The target is the bleomycin resistance protein: MERKSHLLKGIPVLASLNIKKTVDFYQTKLGFNRLGYLDDNYAVIARDNFVVHFWKCNDKIHPENTSCYVDVEDIDTLYKELKTFGVIHPNGTLKNHPYGMREFAILDLDGNLIKFGQEIEN

The starting binder is a nanobody, numbered sequentially along its chain: QVQLVESGGGLVQAGGSLRLSCAASGSTSSINGMGWYRQAPGKQRDFLAVIYRDGSTYYADSVKGRFTISRDNAKNTAYLQMNSLKVEDTAVYYCAAITNPLYIDLYWGQGTQVTVSS

Computed backbone of the complex, before any changes:
């Protein structure tokens, strides 16, 4: 009998200079209102089906060079929501791109880049 | 399989106090943490406080200093002591049990209404 393994989902692990401040930012500005593991060195938070982890770092080079990409349903509504908190990356406003995605990006408090995208139908 | 039942909600005047309880039953040995959330009409469900198996706690900044989470491990019960209540604290309060903190695998109660009158 042959068993077949399945990868289920990816969970990004981003860097944080201060775990408590990161959790507060994601809860209040990005709507990540579900909390899992938390201590001074590590956090697990989620919004909808998207779970993200944070490890405590001591150098901003880590968050400034870390990013992830999030697939989104109804990206226009999300953009309108997040725009009100002033978190949109100045070079990452909502646009359609020639590779078939509608995208925008944010920077979190420590410089992690979060890209959001939705496949353009047609 | 974990079941959660909240109690202790009700009507209270601004400045008053309430103590909420959340009794867990079922597979309670799998619970790694218990937390409280609230949802005001037309808003998202907001995190308030969590207490982990080792007794460590974390609070949202909006309630820090006014709310205290605690637990009684023998009774599998978490408590939320709410002091200095404000009208903006009016919401349905939900208990949550965390069974896998790395995926945020949560079990929810049915909620208990808290109404703060001016």
């Amino acid at each position: 009998m042959e068993r077949k393994s399945h990868l289920l989902k990816g969970i990004p692990v981003l860097a944080s200079l201060n775990i408590k401040k990161t959790v507060d930012f994601y809860q209040t500005k990005l709507g990540f209102n579900r909390l899992g593991y938390l201590d001074d060195n590590y956090a697990v938070i989620a919004r909808d089906n998207f779970v993200v982890h944070f490890w405590k770092c001591n150098d901003k080079i880590h968050p400034e060079n870390t990013s992830c990409y999030v697939d989104v349903e109804d990206i226009d509504t999300l953009y309108k929501e997040l725009k009100t908190f002033g978190v949109i990356h100045p070079n990452g406003t909502l646009k359609n791109h020639p590779y078939g995605m509608r995208e925008f990006a944010i920077l979190d408090l420590d410089g992690n880049l979060i890209k959001f995208g939705q496949e353009i139908e047609n | 399989q974990v079941q959660l039942v909240e109690s202790g909600g009700g009507l209270v005047q601004a400045g008053g106090s309430l103590r909420l309880s959340c009794a867990a039953s079922g597979s309670t040995s799998s619970i790694n943490g218990m937390g409280w959330y609230r949802q005001a009409p037309g808003k998202q469900r907001d995190f308030l406080a969590v207490i982990y198996r080792d007794g460590s706690t974390y609070y949202a900044d909006s309630v820090k200093g006014r709310f205290t989470i605690s637990r009684d491990n023998a009774k599998n019960t978490a408590y939320l002591q709410m002091n200095s209540l404000k009208v903006e604290d009016t919401a349905v309060y939900y208990c949550a049990a965390i069974t896998n903190p790395l995926y945020i695998d949560l079990y929810w109660g049915q909620g208990t209404q808290v109404t703060v009158s001016s």

Every structure and binding effect described here is computed, and none is measured.

The first candidate makes the substitution I98H in CDR3 of the starting nanobody, our initial template. I98 rests against target G36. The predicted effect of I98H on binding is a probable impairment. The variant cannot be placed on the target with confidence, so any reason is an inference: glycine leaves mostly backbone to pack against, which may suit an aliphatic side chain better than a polar ring.

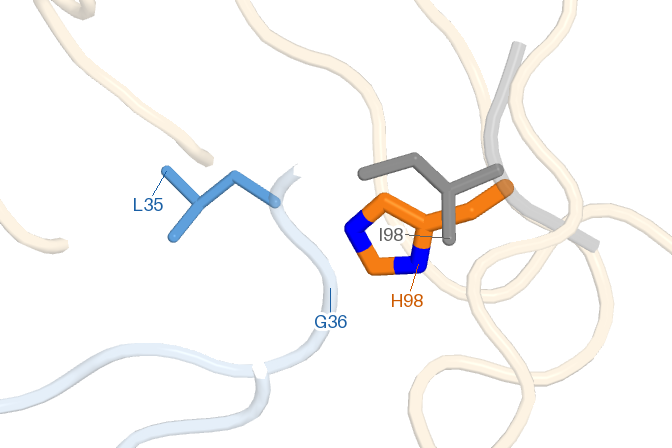
I98H beside target L35 and G36, with the old side chain in gray, the new one in orange and target residues in blue. The close-ups each come from a single predicted structure, whose polar contacts are dashed; some don't hold up in repeat predictions, and the text doesn't count them.

Next comes Y58L in CDR2, where the tyrosine lies against target K20 and L38. The prediction marks Y58L as probably a worse binder. No reliable bound structure emerges. Leucine is still hydrophobic, but it may lack the reach and flat face that let tyrosine span both side chains.

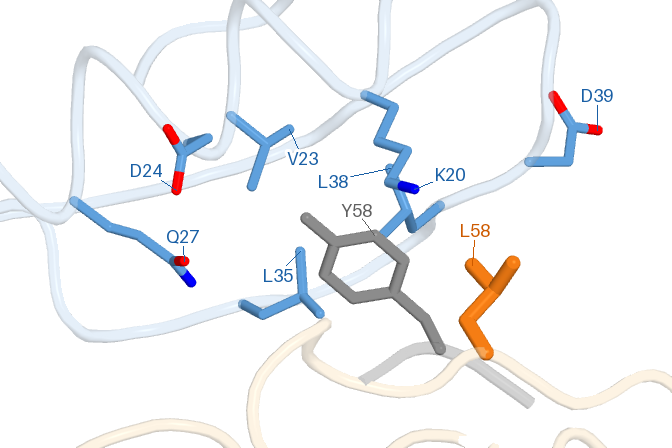
Y58L with target K20, V23, L35 and L38.

I104F enlarges a CDR3 residue that nestles among target R34, L35, G36, V44, I45 and A46, with a hydrogen bond from its backbone to R34. With I104F in place, predicted binding is weaker than for the template. The new contacts are uncertain, but a rigid phenyl ring may be too bulky for this largely nonpolar patch of the target's strands.

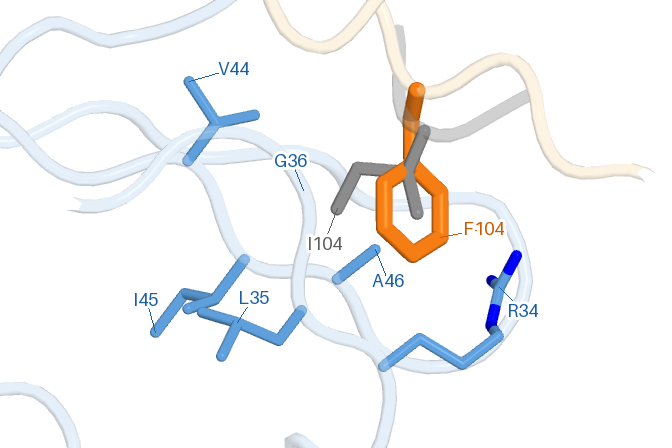
I104F among target R34, L35, G36, V44, I45 and A46.

Y58L/P101A pairs the leucine at position 58 with a CDR3 substitution. Y58 touches target K20 and L38, while P101 leans on target Y37 and shares a backbone-to-backbone hydrogen bond with it. Against the template, this variant loses heavily on predicted affinity, and its placement is unresolved. Since Y58L alone costs less, P101A seems to add harm, perhaps by removing a ring that both packs and stiffens the loop.

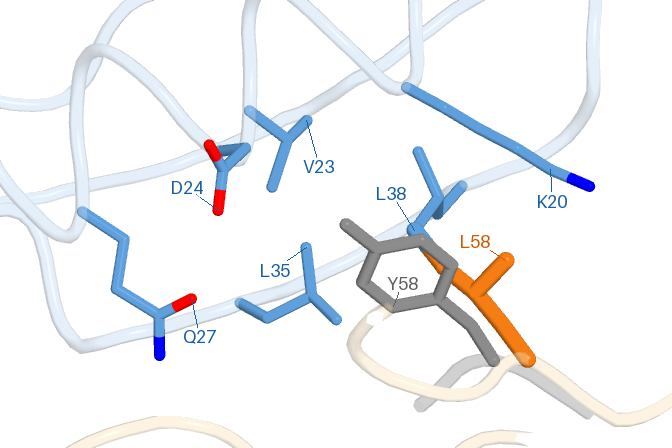
The Y58L substitution of Y58L/P101A, with target K20, V23, L35 and L38.

I104Y puts tyrosine where the binder's isoleucine meets target R34 to G36 and V44 to A46. Its computed effect on binding is a probable impairment. There is no dependable complex to inspect. Tyrosine shares phenylalanine's bulk, so crowding is again plausible, and its hydroxyl would need a polar partner if buried.

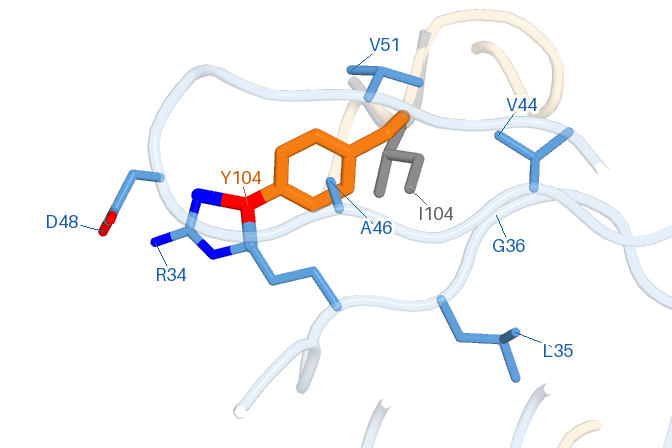
I104Y with target R34, V44, A46, D48 and V51.

Y58N offers a small amide in place of the binder ring that covers target K20 and L38. The calculation labels Y58N probably a worse binder, without settling how it sits. A smaller nonpolar residue and a smaller polar one both fall short, suggesting that the ring's broad surface matters. The starting nanobody remains the template.

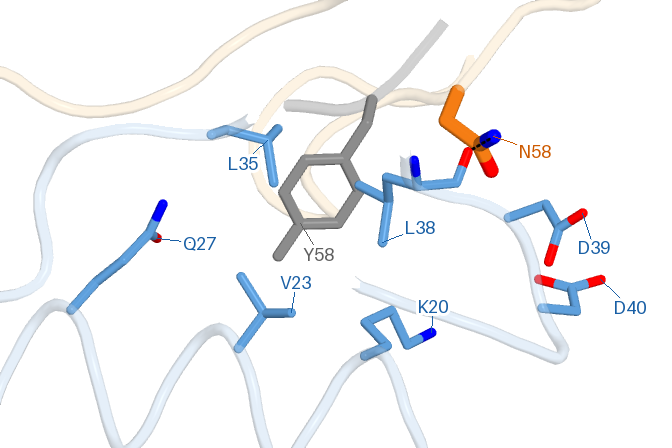
Y58N near target K20, V23, L35 and L38.

L106F changes a CDR3 leucine that lies against target R34. With L106F in place, binding is predicted to be stronger than for the template. F106 keeps the R34 contact, and binder P101 now also touches target G36. An aromatic face can lie along arginine's chain or its flat, charged tip, which may explain the gain. This candidate becomes the template, so F106 is carried forward.

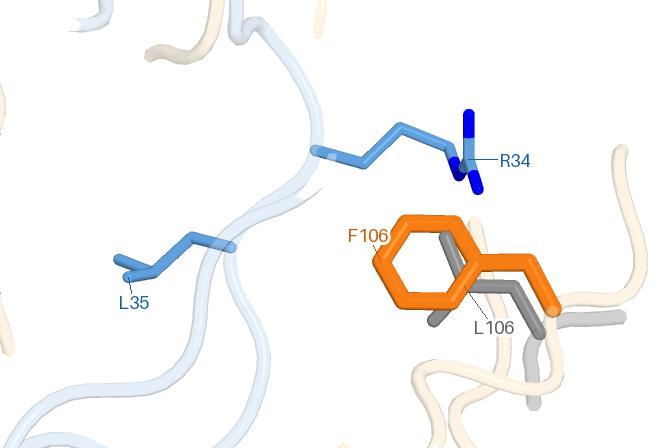
L106F beside target R34 and L35.

Y52K/I98L alters two loops. In the template, Y52 of CDR2 hydrogen-bonds to the backbone of target G36 and L38 and presses on G36, while I98 only grazes target L35. Against the template, the variant loses by a wide margin on computed affinity. No trustworthy arrangement is found. A flexible, charged lysine probably cannot replace a hydroxyl held in position by a ring, although this pair does not separate the two substitutions.

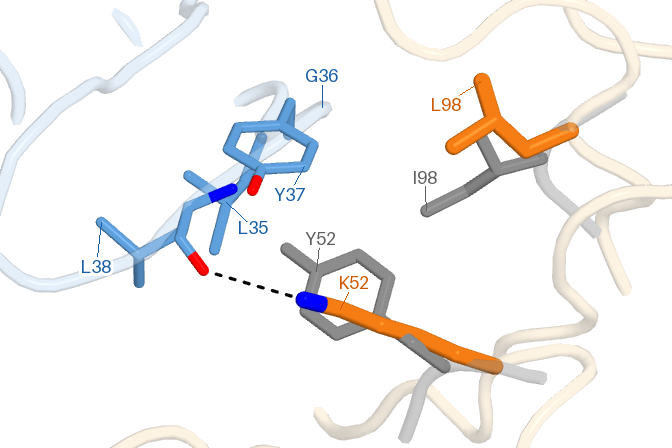
Y52K/I98L with target L35, G36, Y37 and L38.

Y52L changes only that tyrosine, the binder's hydrogen-bond partner for target G36 and L38. The predicted result is a probable impairment, and a large one. The bound geometry is unclear, but leucine's side chain cannot form hydrogen bonds. Replacing Y52 is thus enough for a steep drop, likely because both its hydroxyl and its ring fit the target's backbone.

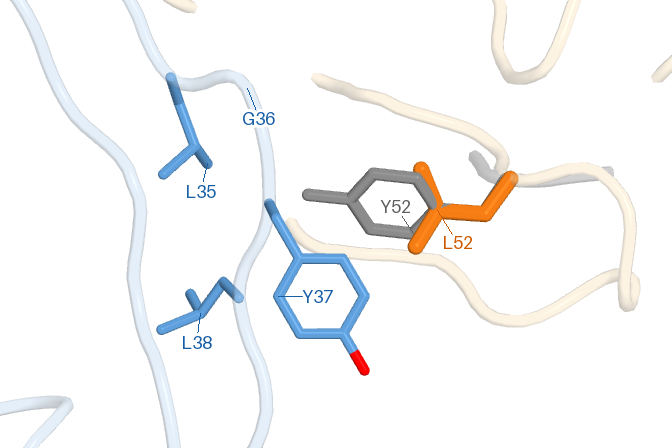
Y52L facing target L35, G36, Y37 and L38.

Y58M/P101W replaces binder Y58, here touching target K20, L35 and L38, and binder P101, which sits on target G36 and Y37 and bonds to the latter's backbone. The prediction reads: probably a far worse binder. Neither new side chain can be located reliably. Methionine gives up the aromatic face, and tryptophan adds bulk while freeing the backbone, so either or both could be responsible.

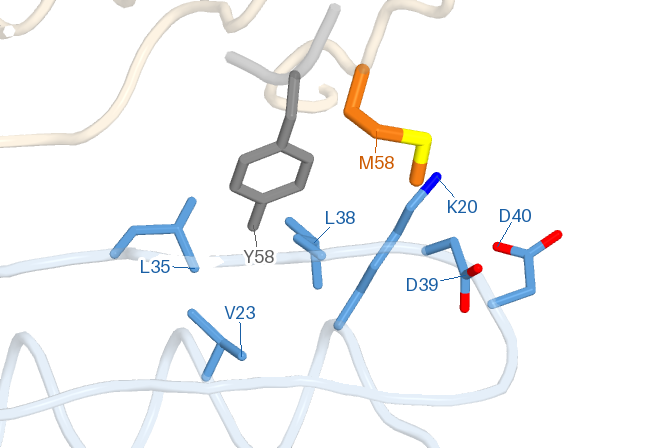
The Y58M substitution of Y58M/P101W, with target K20, V23, L35 and L38.

L102P/I104L falls within CDR3. L102 touches target H53 and hydrogen-bonds to it through its own backbone, while I104 contacts target R34, G36, V44, I45, A46 and V51. With both substitutions in place, expected binding is much weaker than for the template. No convincing complex results. Proline restricts the backbone and lacks an amide hydrogen, which could disturb the H53 bond, but leucine's different branching at 104 may also contribute.

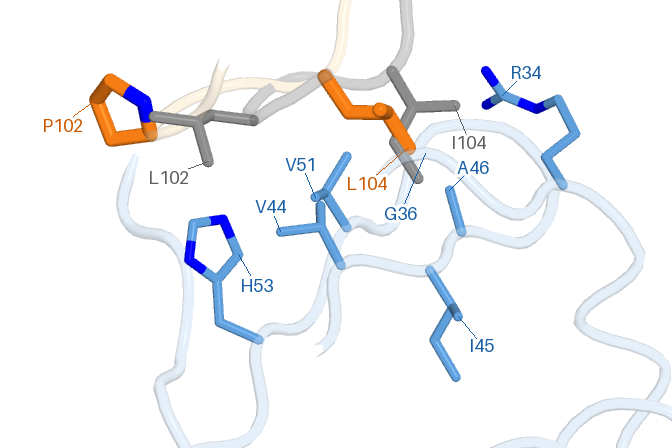
L102P/I104L with target R34, V44, A46, V51 and H53.

I104L/F106Y combines the same leucine, at the binder position facing target V44, A46 and their neighbors, with a hydroxyl on the ring that touches target R34. The modelled effect on binding is a probable impairment. L104 still occupies the patch and makes a backbone hydrogen bond to R34. Y106 stays against R34 and bonds to the backbone of target L35, while the binder's framework Y37 shifts its hydrogen bond from that backbone to that of target N33. The new bond may therefore merely displace an existing one, though the leucine could equally account for the loss.

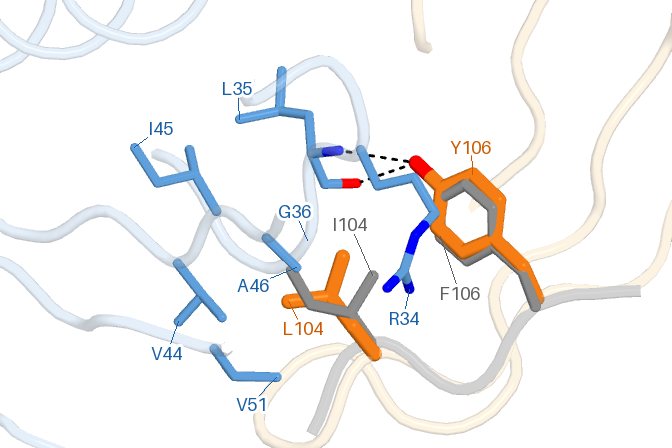
I104L/F106Y with target R34, L35, V44, A46 and V51.

Y103I/I104V trims adjacent CDR3 residues. Y103 rests on target I11, and I104 on target R34, G36, V44, I45, A46 and V51. Against the template, the variant wins by a wide margin on predicted affinity. I103 only brushes target I11 and V51. V104 keeps all of isoleucine's partners and shows the backbone hydrogen bond to R34 seen in the starting complex, and binder L102 gains contact with target Y37. Smaller, β-branched residues, which favor an extended backbone, may let the loop settle against the strands, but neither substitution can be credited alone. Both join F106 in the new template.

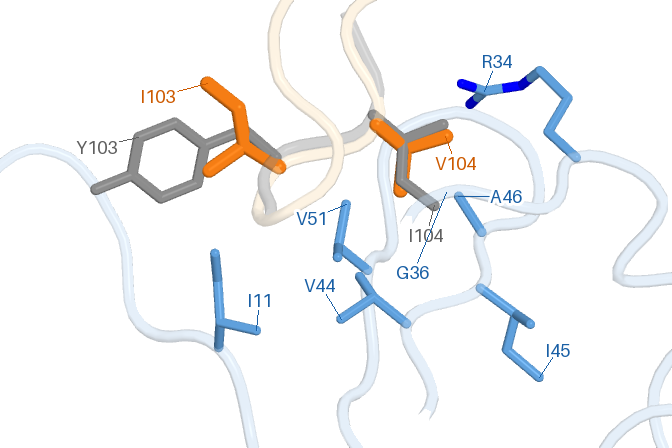
Y103I/I104V with target I11, R34, V44, A46 and V51.

V104F/F106D puts a ring where the binder's valine fills that patch, and an acid where F106 covers target R34 and L35. The computed verdict is probably a much worse binder. F104 still contacts the patch, D106 forms a salt bridge with R34, and binder I103 settles onto target I11, but framework W108 loses touch with R34. The charge pair apparently cannot make up for lost aromatic packing, crowding at 104, or both.

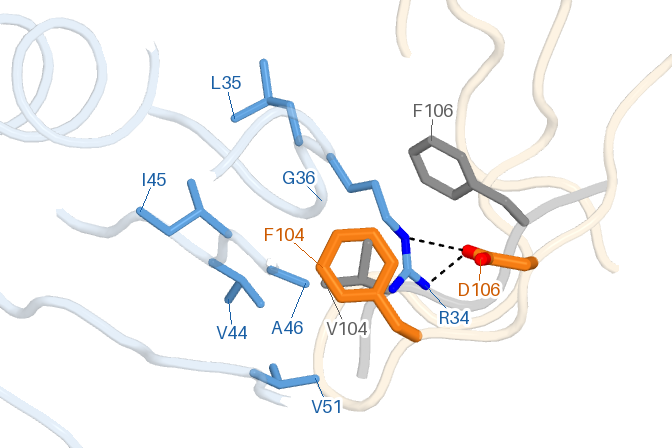
V104F/F106D with target R34, L35, V44, A46 and V51.

P101R exchanges the binder proline lying on target G36 and Y37 for a long, charged residue. With P101R in place, modelled binding is weaker than for the template. R101 retains both contacts and the backbone hydrogen bond to target Y37, yet binder V104 loses its packing against target G36, V44 and I45. This suggests that proline shapes the loop, so that replacing it is felt several residues away.

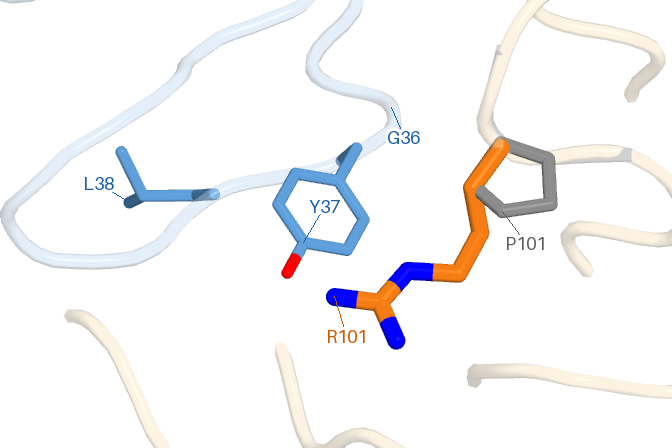
P101R beside target G36, Y37 and L38.

Y58M/V104D replaces the binder tyrosine spanning target K20, V23, L35 and L38, and the valine seated among target R34, G36, V44, I45, A46 and V51. Against the template, the variant loses badly on predicted affinity. Its position on the target is undetermined. Burying a carboxylate among nonpolar groups is probably costly, and removing the ring at 58 may add to the penalty.

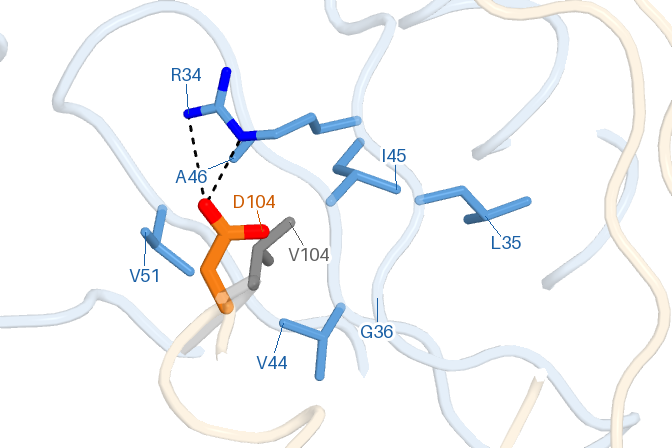
The V104D substitution of Y58M/V104D, with target R34, V44, A46 and V51.

The best design overall carries Y103I/I104V/L106F and is predicted to bind far better than the starting nanobody, with a confidently modelled interface: QVQLVESGGGLVQAGGSLRLSCAASGSTSSINGMGWYRQAPGKQRDFLAVIYRDGSTYYADSVKGRFTISRDNAKNTAYLQMNSLKVEDTAVYYCAAITNPLIVDFYWGQGTQVTVSS

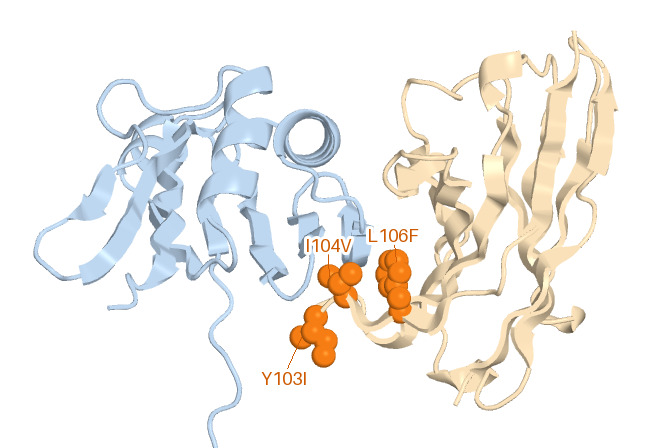
The final complex, with the target in pale blue, the binder in pale orange and the side chains of Y103I/I104V/L106F as orange spheres.

The predictions favor a binder that follows the target's strand from R34 to L38, hydrogen-bonding to its backbone and covering the nonpolar surface beside it. In CDR3, that means proline at 101 against target G36 and Y37, leucine at 102 against target H53, and a compact, β-branched pair at 103 and 104, with valine facing target V44, A46 and V51. At 106, phenylalanine is preferred to leucine over target R34.

In CDR2, the predictions favor keeping both tyrosines: Y52 for its hydrogen bond to the backbone of target G36, and Y58 for its broad contact with target K20, V23, L35 and L38. Framework residues also contribute, though none is varied here. Binder Y37 and R45 hydrogen-bond to target L35 and N33 respectively, F47 meets target Q27 and L35, and W108 meets target R34.

The changes to avoid, by prediction, are aromatic bulk at 104, histidine at 98, and loss of P101 or either CDR2 tyrosine. Leucine or aspartate at 104, tyrosine or aspartate at 106 and proline at 102 also look unfavorable, though they appear only in paired substitutions. Close fit and a preserved loop shape seem to count for more on this surface than an added hydrogen bond or salt bridge.